# Editing a nanobody against a DinB family protein

The starting design was a 112-residue nanobody (VHH) facing a mostly helical surface of a DinB family protein from Niabella. Every structure and binding outcome described here was computed, and none was measured.

Target sequence: MRAIAEQLATIINRYTEKIQHIDAPSLSLKPGKDKWSKKEIPGHLIDSAENNIQRFISVQYEPEPNIAYNQDEWVKAQCYNEWSQEDLLGLWQLSNKQIGSILKNFPEEKKTLTAYMNTELCTIEYIAQDYIRHLLHHLNQIIS

Starting nanobody: EVQLVESGGGLVQAGGSLRLSCVASGITSGGFDVAWYRQPPGNERDWVATIDPKDPLYADSVKGRFTVSRDNAKNTLYLQMNSLEPEDTATYYCWDFTRRIWGQGTLVTVSS

Predicted complex (target, then binder):
Amino acid sequence: MRAIAEQLATIINRYTEKIQHIDAPSLSLKPGKDKWSKKEIPGHLIDSAENNIQRFISVQYEPEPNIAYNQDEWVKAQCYNEWSQEDLLGLWQLSNKQIGSILKNFPEEKKTLTAYMNTELCTIEYIAQDYIRHLLHHLNQIIS
Amino acid sequence: EVQLVESGGGLVQAGGSLRLSCVASGITSGGFDVAWYRQPPGNERDWVATIDPKDPLYADSVKGRFTVSRDNAKNTLYLQMNSLEPEDTATYYCWDFTRRIWGQGTLVTVSS
């Protein structure tokens, strides 16, 4: 899955630049009661990275892994608004570099293996492509 | 159903330009989750570019030479390819992440 890994590397480089320039007070503001702040959004992306690392690894040795999590409860428990911007961006960057390495080295014959994404059974290649879509969706929320 | 149809491929000399189109038919609601890929002869499919509402992304091998754009009224994604090189020879595909569909592809051949 080298094409997806290259796309991910490009996203990391581009959005690290953009996020570093966002004004610090605006990062902690919640745009509404039930909406994540601009610090909680990259925090969710860290949580997404952690859970997807488990999918990308487990599918290689375990049939149809079902890695699921409650994203709102994870963000709540992590308290990302209390994190420094440096730690938040640093972990987001490194977690996604780890995914990039896993995808770059992913055995091509295994890319059609399936895993659960929520309640739907998908190929791991589709899950990796959907990871890119989800990542871009939330990154655009940060810089909007 | 939604279908993606690529067009605009052909034979071009090195240094030349081509503009590819990806037309989406049957779309009733659209995301911006579309990308260009290419498959060189006998090789794996490579990522080329991803349309993004605010900031399109490009593979390093095409950055500065290729430009994506879209016309939402026509449900059409464009790939403008300039300064073409022989290594750009490939079948070019568009991909819709949400609907999990590929187009049929359009062949681009760059001669030296």
């Amino acid at each position: 899955m080298r094409a997806i890994a290259e796309q991910l590397a490009t996203i990391i480089n581009r959005y690290t630049e953009k996020i570093q320039h966002i004004d610090a007070p605006s990062l902690s503001l919640k745009p509404g009661k039930d909406k994540w702040s601009k610090k909680e959004i990259p925090g969710h992306l860290i949580d997404s990275a952690e859970n997807n690392i488990q999918r990308f690894i487990s599918v290689q040795y375990e049939p149809e892994p079902n890695i699921a999590y409650n994203q709102d409860e994870w963000v709540k428990a992590q308290c990302y608004n209390e994190w420094s911007q440096e730690d938040l961006l640093g972990l987001w960057q490194l977690s996604n570099k780890q995914i990039g390495s896993i995808l770059k080295n992913f055995p091509e014959e295994k890319k059609t293996l399936t895993a659960y994404m929520n309640t739907e059974l998908c190929t791991i290649e589709y899950i990796a492509q959907d990871y890119i879509r989800h990542l871009l969706h939330h990154l655009n929320q940060i810089i909007s | 159903e939604v279908q993606l149809v690529e067009s605009g491929g052909g034979l071009v000399q090195a240094g030349g330009s081509l503009r590819l189109s990806c037309v989406a038919s049957g779309i009733t609601s659209g995301g911006f989750d579309v990308a260009w890929y290419r498959q060189p002869p006998g090789n794996e499919r490579d990522w080329v570019a991803t349309i993004d509402p605010k900031d399109p992304l490009y593979a390093d091998s095409v950055k500065g030479r290729f430009t994506v754009s879209r016309d939402n009224a026509k449900n059409t994604l464009y790939l403008q390819m300039n300064s073409l090189e022989p290594e750009d020879t490939a079948t070019y595909y568009c991909w819709d992440f949400t609907r999990r569909i590929w187009g049929q592809g359009t062949l681009v051949t760059v001669s030296s």

Residues are numbered sequentially along each chain, without an antibody numbering scheme.

The nanobody's framework lay against the target's first helix, where binder Trp47 covered target Ala3, Glu6, Gln7 and Thr10, and binder Tyr37 hydrogen-bonded to Gln7. Its CDR2 loop continued along that helix toward target Arg14 and Lys18, while CDR3 met target Glu120, Tyr126, Gln129 and Arg133. A script chose the edits, building each candidate on the best design so far, called the working design.

## CDR2 and CDR3 across the helices

Binding-wise, the first candidate, with P53N and Y58H in CDR2, was predicted to be impaired. Binder Pro53 had only grazed target Asn140, and binder Tyr58 had grazed target Thr10. The variant could not be placed reliably, and such light contacts did not explain the loss.

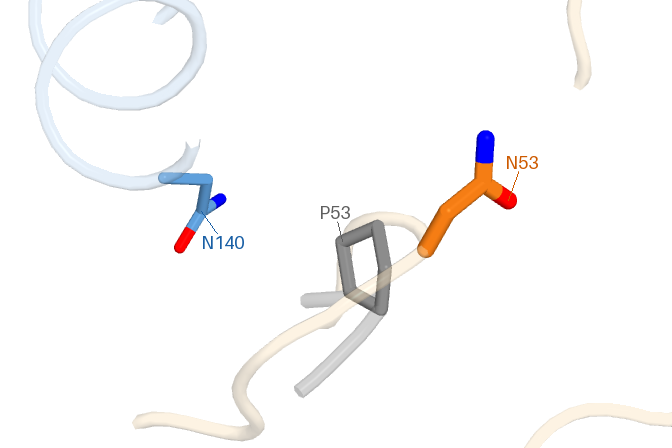
The P53N edit near target Asn140, with the old side chain gray, the new one orange and target residues blue. Here and below, any dashes link polar atoms that lie close in one sampled model; the text goes by what most predictions agree on, which may be fewer bonds.

According to the prediction, T50S in CDR2 with F97Y in CDR3 made the binder worse at holding the target. Binder Thr50 had hydrogen-bonded to target Gln7, and binder Phe97 had rested on target Gln129 and Arg133. The edits merely removed a methyl group and added a hydroxyl, yet no dependable pose emerged. Either could have been responsible.

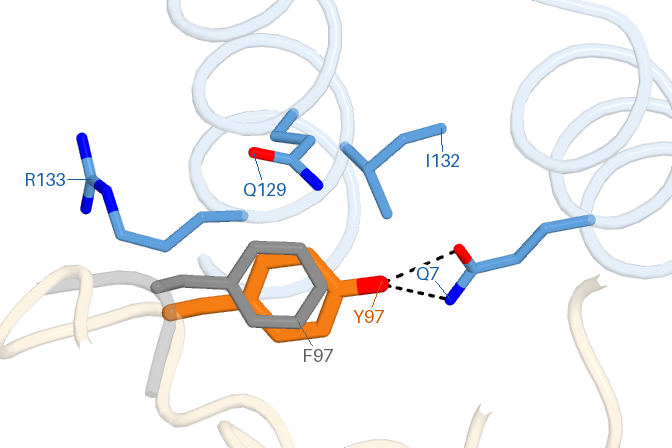
The F97Y edit with target Gln7, Gln129, Ile132 and Arg133.

The next candidate carried D52T and D55E in CDR2. Relative to the working design, its predicted affinity was greatly raised. Binder Asp52 had hydrogen-bonded to target Asn140, whereas Thr52 just brushed target Tyr15 and Leu136. Binder Glu55 kept the salt bridges to target Arg14 and Lys18, without Asp55's packing against them, and binder Leu57 lost touch with target Ile11.

The contacts alone did not account for the gain. Glutamate's longer reach may have suited the basic pair, or a neutral threonine may have sat more comfortably than a carboxylate beside leucine. Both edits entered the working design.

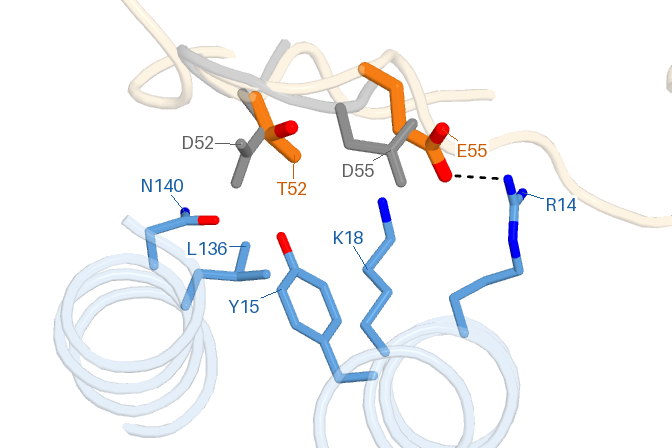
The D55E and D52T edits with target Arg14, Tyr15, Lys18, Leu136 and Asn140.

Combining F32Q in CDR1 with R100S in CDR3 brought a large loss of predicted affinity. Binder position 32 had no lasting target contact before or after. Binder Ser100 retained Arg100's hydrogen bond and packing with target Tyr126, but not its salt bridge to target Glu120. Losing the charge was a plausible cause, although F32Q might have disturbed its own loop.

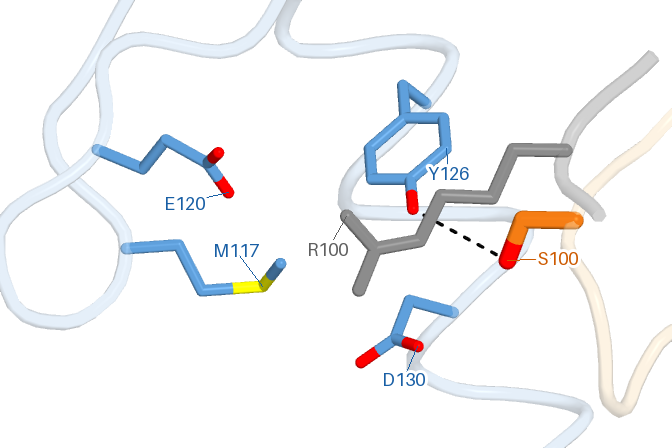
The R100S edit with target Met117, Glu120, Tyr126 and Asp130.

P53G in CDR2 and F97P in CDR3 left the nanobody a weaker binder in the model. Binder Gly53 gave up proline's faint contact with target Asn140. Binder Phe97 had by now spanned target Gln129, Ile132 and Arg133, but Pro97 reached only Arg133. The smaller ring probably covered too little surface, and both edits could have changed backbone flexibility.

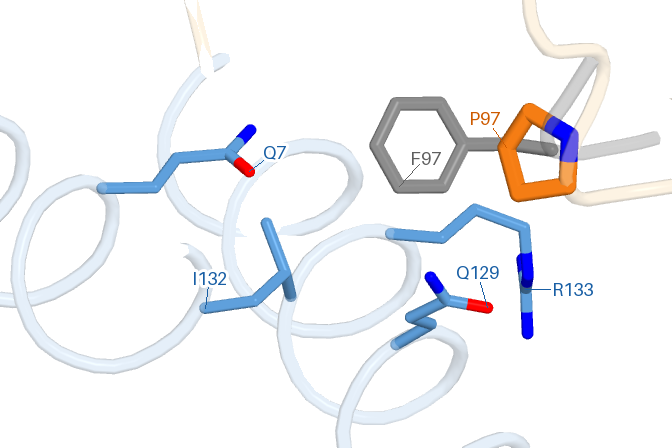
The F97P edit with target Gln7, Gln129, Ile132 and Arg133.

In terms of predicted binding, the candidate with Y58F in CDR2 and R100E in CDR3 was severely impaired. Binder Tyr58 had been marginal to the interface, while binder Arg100 had paired with target Glu120. The new pose was uncertain, but an acid placed near target Glu120 and Asp130 would be expected to meet repulsion.

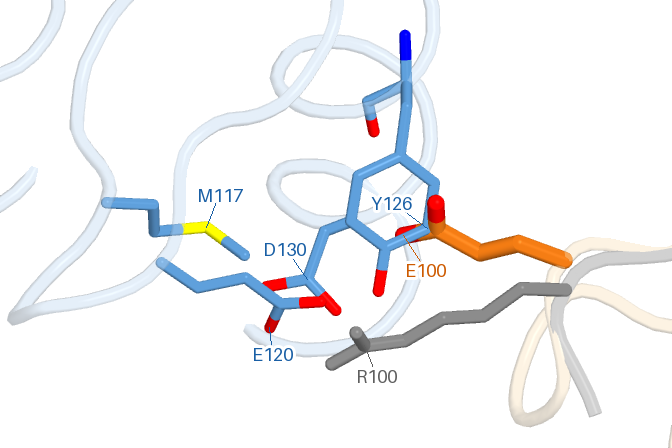
The R100E edit, laid onto the earlier design's pose, with target Met117, Glu120, Tyr126 and Asp130.

## CDR2 beside the target's first helix

The prediction had T50F with E55I making the binder much worse at holding the target. Binder Phe50 packed on target Leu136 in place of threonine's hydrogen bond to Gln7. Binder Ile55 lay against target Tyr15 and Lys18 but could form no salt bridges. The framework also slipped: binder Tyr37 lost a hydrogen bond to target Gln129, and binder Glu44 and Trp47 left target Glu108 and Ala3, respectively. The new hydrophobic contacts apparently could not repay these losses.

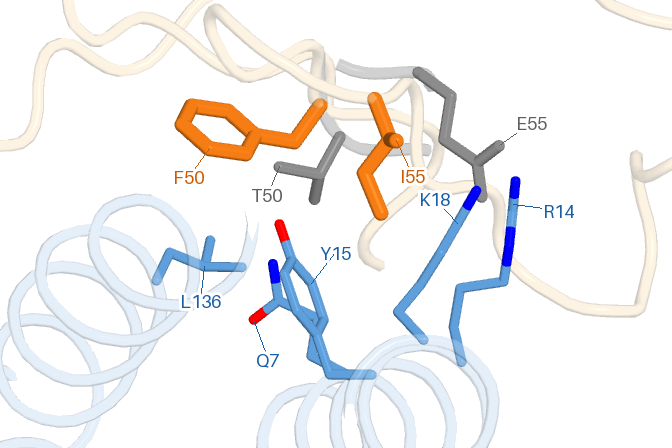
The E55I and T50F edits with target Gln7, Arg14, Tyr15, Lys18 and Leu136.

Then came L57F alone, and modelled affinity rose above that of the working design. Binder Leu57 had touched target Thr10 and Arg14, and Phe57 extended this to Ile11 and Tyr15, suggesting that a broad, flat ring filled the patch better. The backbone of binder Pro56 gained a hydrogen bond to Arg14. The gain came even though binder Arg100 lost its bridge to target Glu120 and approached the like-charged target Arg133. L57F was carried forward.

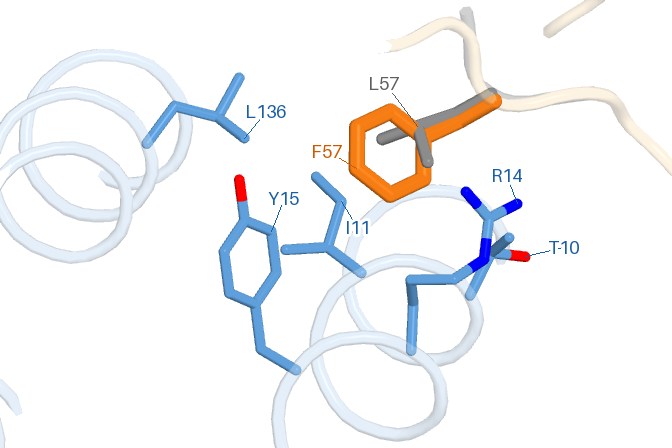
The L57F edit with target Thr10, Ile11, Arg14, Tyr15 and Leu136.

## The patches around target Arg133 and Arg14

F97P, now on its own, gave a large drop in predicted affinity. Binder Phe97 had packed on target Ile132 and Arg133, and with proline there the complex had no trustworthy pose. This isolated the edit as harmful, whether through lost packing or a constrained CDR3 backbone.

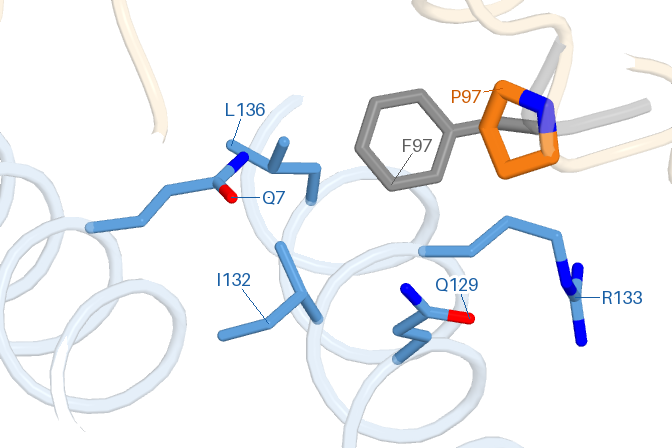
The F97P edit with target Gln7, Gln129, Ile132, Arg133 and Leu136.

D33R in CDR1, together with F97P, left a far weaker binder by prediction. Binder Asp33 had made no consistent target contact, the Phe97 ring was again removed, and the pose was unresolved. Since F97P alone had done great damage, this candidate said little about arginine at position 33.

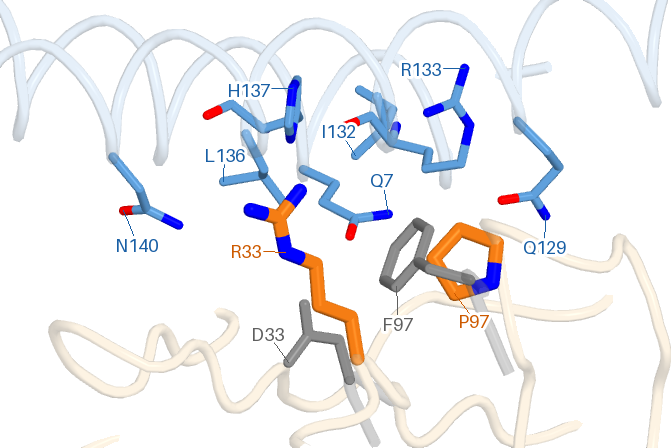
The F97P and D33R edits, laid onto the earlier design's pose, with target Gln7, Gln129, Ile132, Arg133, Leu136, His137 and Asn140.

With F57W and Y58H in CDR2, computed binding was heavily impaired. Binder Phe57 had fitted against target Thr10, Ile11, Arg14 and Tyr15, while Tyr58 had skimmed Thr10. Tryptophan may have been too bulky, but no reliable pose showed this, and Y58H had already appeared in an unfavorable pair.

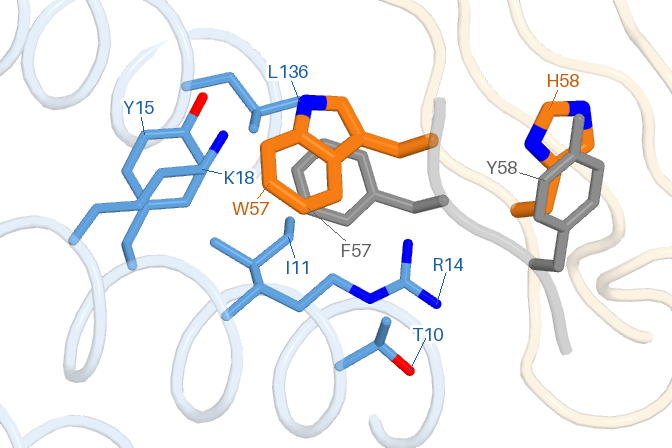
The F57W and Y58H edits with target Thr10, Ile11, Arg14, Tyr15, Lys18 and Leu136.

According to the model, A59S in CDR2 with R100G in CDR3 made the binder far worse at holding the target. Binder Ala59 had scarcely met target Glu6. Binder Arg100, though near target Arg133, had packed on Tyr126 and found another acidic partner in Asp130. The variant's placement was unclear, but glycine could supply neither the packing nor the charge, making it the likelier cause.

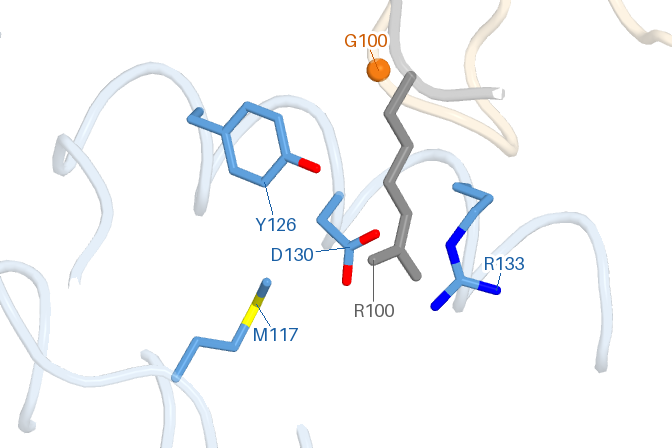
The R100G edit, laid onto the earlier design's pose, with target Met117, Tyr126, Asp130 and Arg133.

Another candidate paired E55L with F57Y in CDR2, and its expected affinity was sharply lowered. Leucine could not reproduce binder Glu55's salt bridges to target Arg14 and Lys18. Tyrosine added a hydroxyl to the ring that had lain against target Ile11 and its neighbors. Without a credible pose, the two effects could not be told apart.

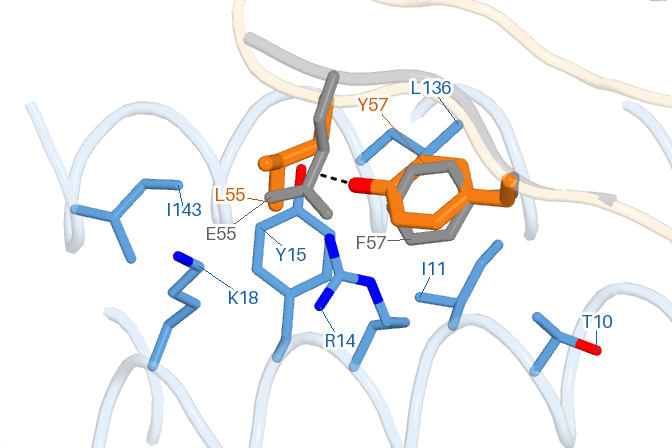
The F57Y and E55L edits with target Thr10, Ile11, Arg14, Tyr15, Lys18, Leu136 and Ile143.

## CDR1 and CDR2 around target Leu136 and Asn140

The candidate with D33I in CDR1 and P56D in CDR2 showed a gain in predicted affinity. Where binder Asp33 had found no steady partner, Ile33 packed on target Arg133 and Leu136, a reasonable setting for a branched hydrocarbon. Binder Asp56 preserved the backbone hydrogen bond to target Arg14.

Nearby, binder Lys54 gained a hydrogen bond to the backbone of target Asn140, and binder Glu55 gained packing and a hydrogen bond with target Tyr15. Binder Arg100 no longer crowded target Arg133. New packing and a resettled CDR2 may both have helped, and the two edits joined the working design.

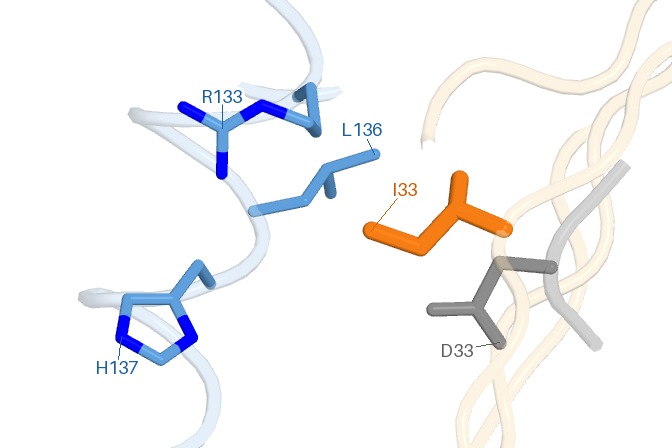
The D33I edit with target Arg133, Leu136 and His137.

K54H and E55W in CDR2 left the nanobody a much weaker binder, as modelled. Binder His54 touched target Asn140 and Ile143 but lacked lysine's hydrogen bond. Binder Trp55 spread over target Arg14, Tyr15, Lys18 and Ile143, at the cost of the salt bridges and the hydrogen bond to Tyr15.

Binder Ile33 also left target Arg133, and binder Phe57 left target Ile11 and Leu136. Binder Asp60 gained a backbone hydrogen bond to target Glu6 but brought like charges together, as did binder Arg100 near Arg133. Added bulk seemed a poor substitute for matched polar groups.

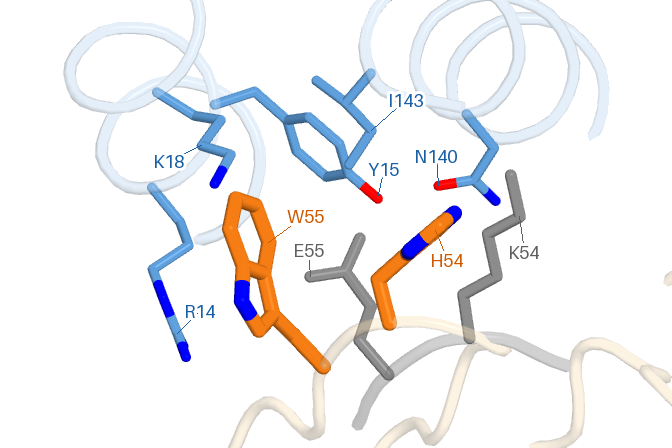
The E55W and K54H edits with target Arg14, Tyr15, Lys18, Asn140 and Ile143.

Binding-wise, the variant with T52Y and Y58F in CDR2 was computed to be impaired. Binder Thr52 had packed on target Leu136. Tyr52 kept that contact, hydrogen-bonded to the Leu136 backbone and reached target Asn140, while binder Phe58 still only brushed target Thr10. However, binder Ile33 lost Leu136, and the hydrogen bonds from binder Lys54 and Asp56 disappeared. The larger ring may have displaced its neighbors.

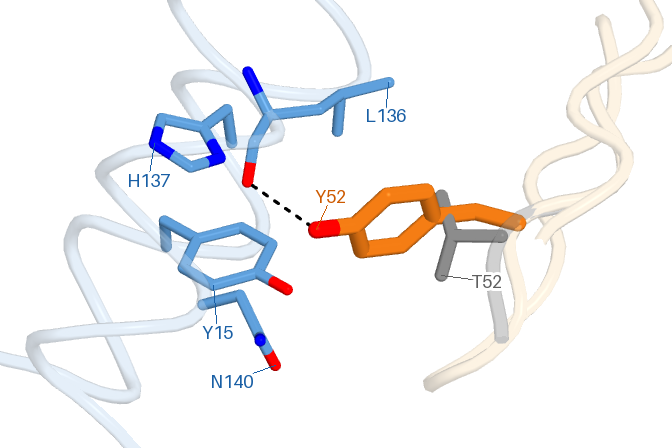
The T52Y edit with target Tyr15, Leu136, His137 and Asn140.

## The whole interface

The best design carried D33I, D52T, D55E, P56D and L57F. It was predicted to bind far better than the start, with a confidently modelled interface.

Final nanobody: EVQLVESGGGLVQAGGSLRLSCVASGITSGGFIVAWYRQPPGNERDWVATITPKEDFYADSVKGRFTVSRDNAKNTLYLQMNSLEPEDTATYYCWDFTRRIWGQGTLVTVSS

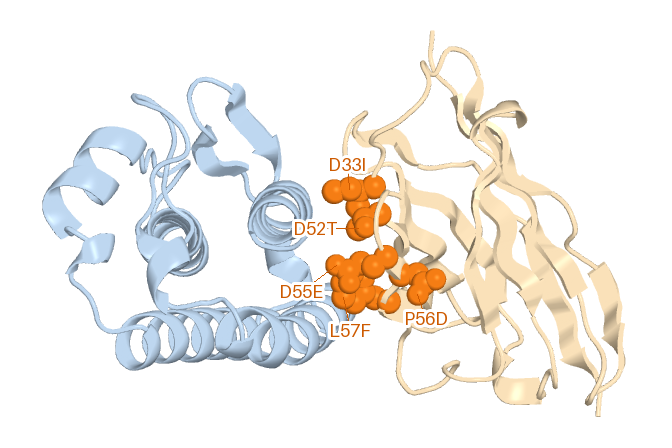
The final complex, with the target pale blue, the binder pale orange and side chains that differ from the start shown as orange spheres.

Along the target's first helix, the predictions favored an acid at binder position 55, facing Arg14 and Lys18, and phenylalanine at 57, covering Thr10, Ile11, Arg14 and Tyr15. Binder Tyr37, Trp47 and Thr50 supplied hydrogen bonds to target Gln7, although only Thr50 was ever varied.

Across the site, they favored binder Ile33 and a compact Thr52 against target Leu136, with binder Lys54 reaching the Asn140 backbone. In CDR3, Trp95 and Phe97 provided aromatic cover from target Tyr126 to Arg133, and Arg100 offered a positive charge to target Glu120 or Asp130.

The predictions disfavored proline at 97, as well as candidates with hydrophobic residues at 55, without arginine at 100, or with bigger rings at 50, 52 or 57. Only L57F and F97P were tested alone, so the other preferences remained inferences from paired edits. New contacts tended to go with better predicted binding when the surrounding charge pairs and hydrogen bonds largely survived.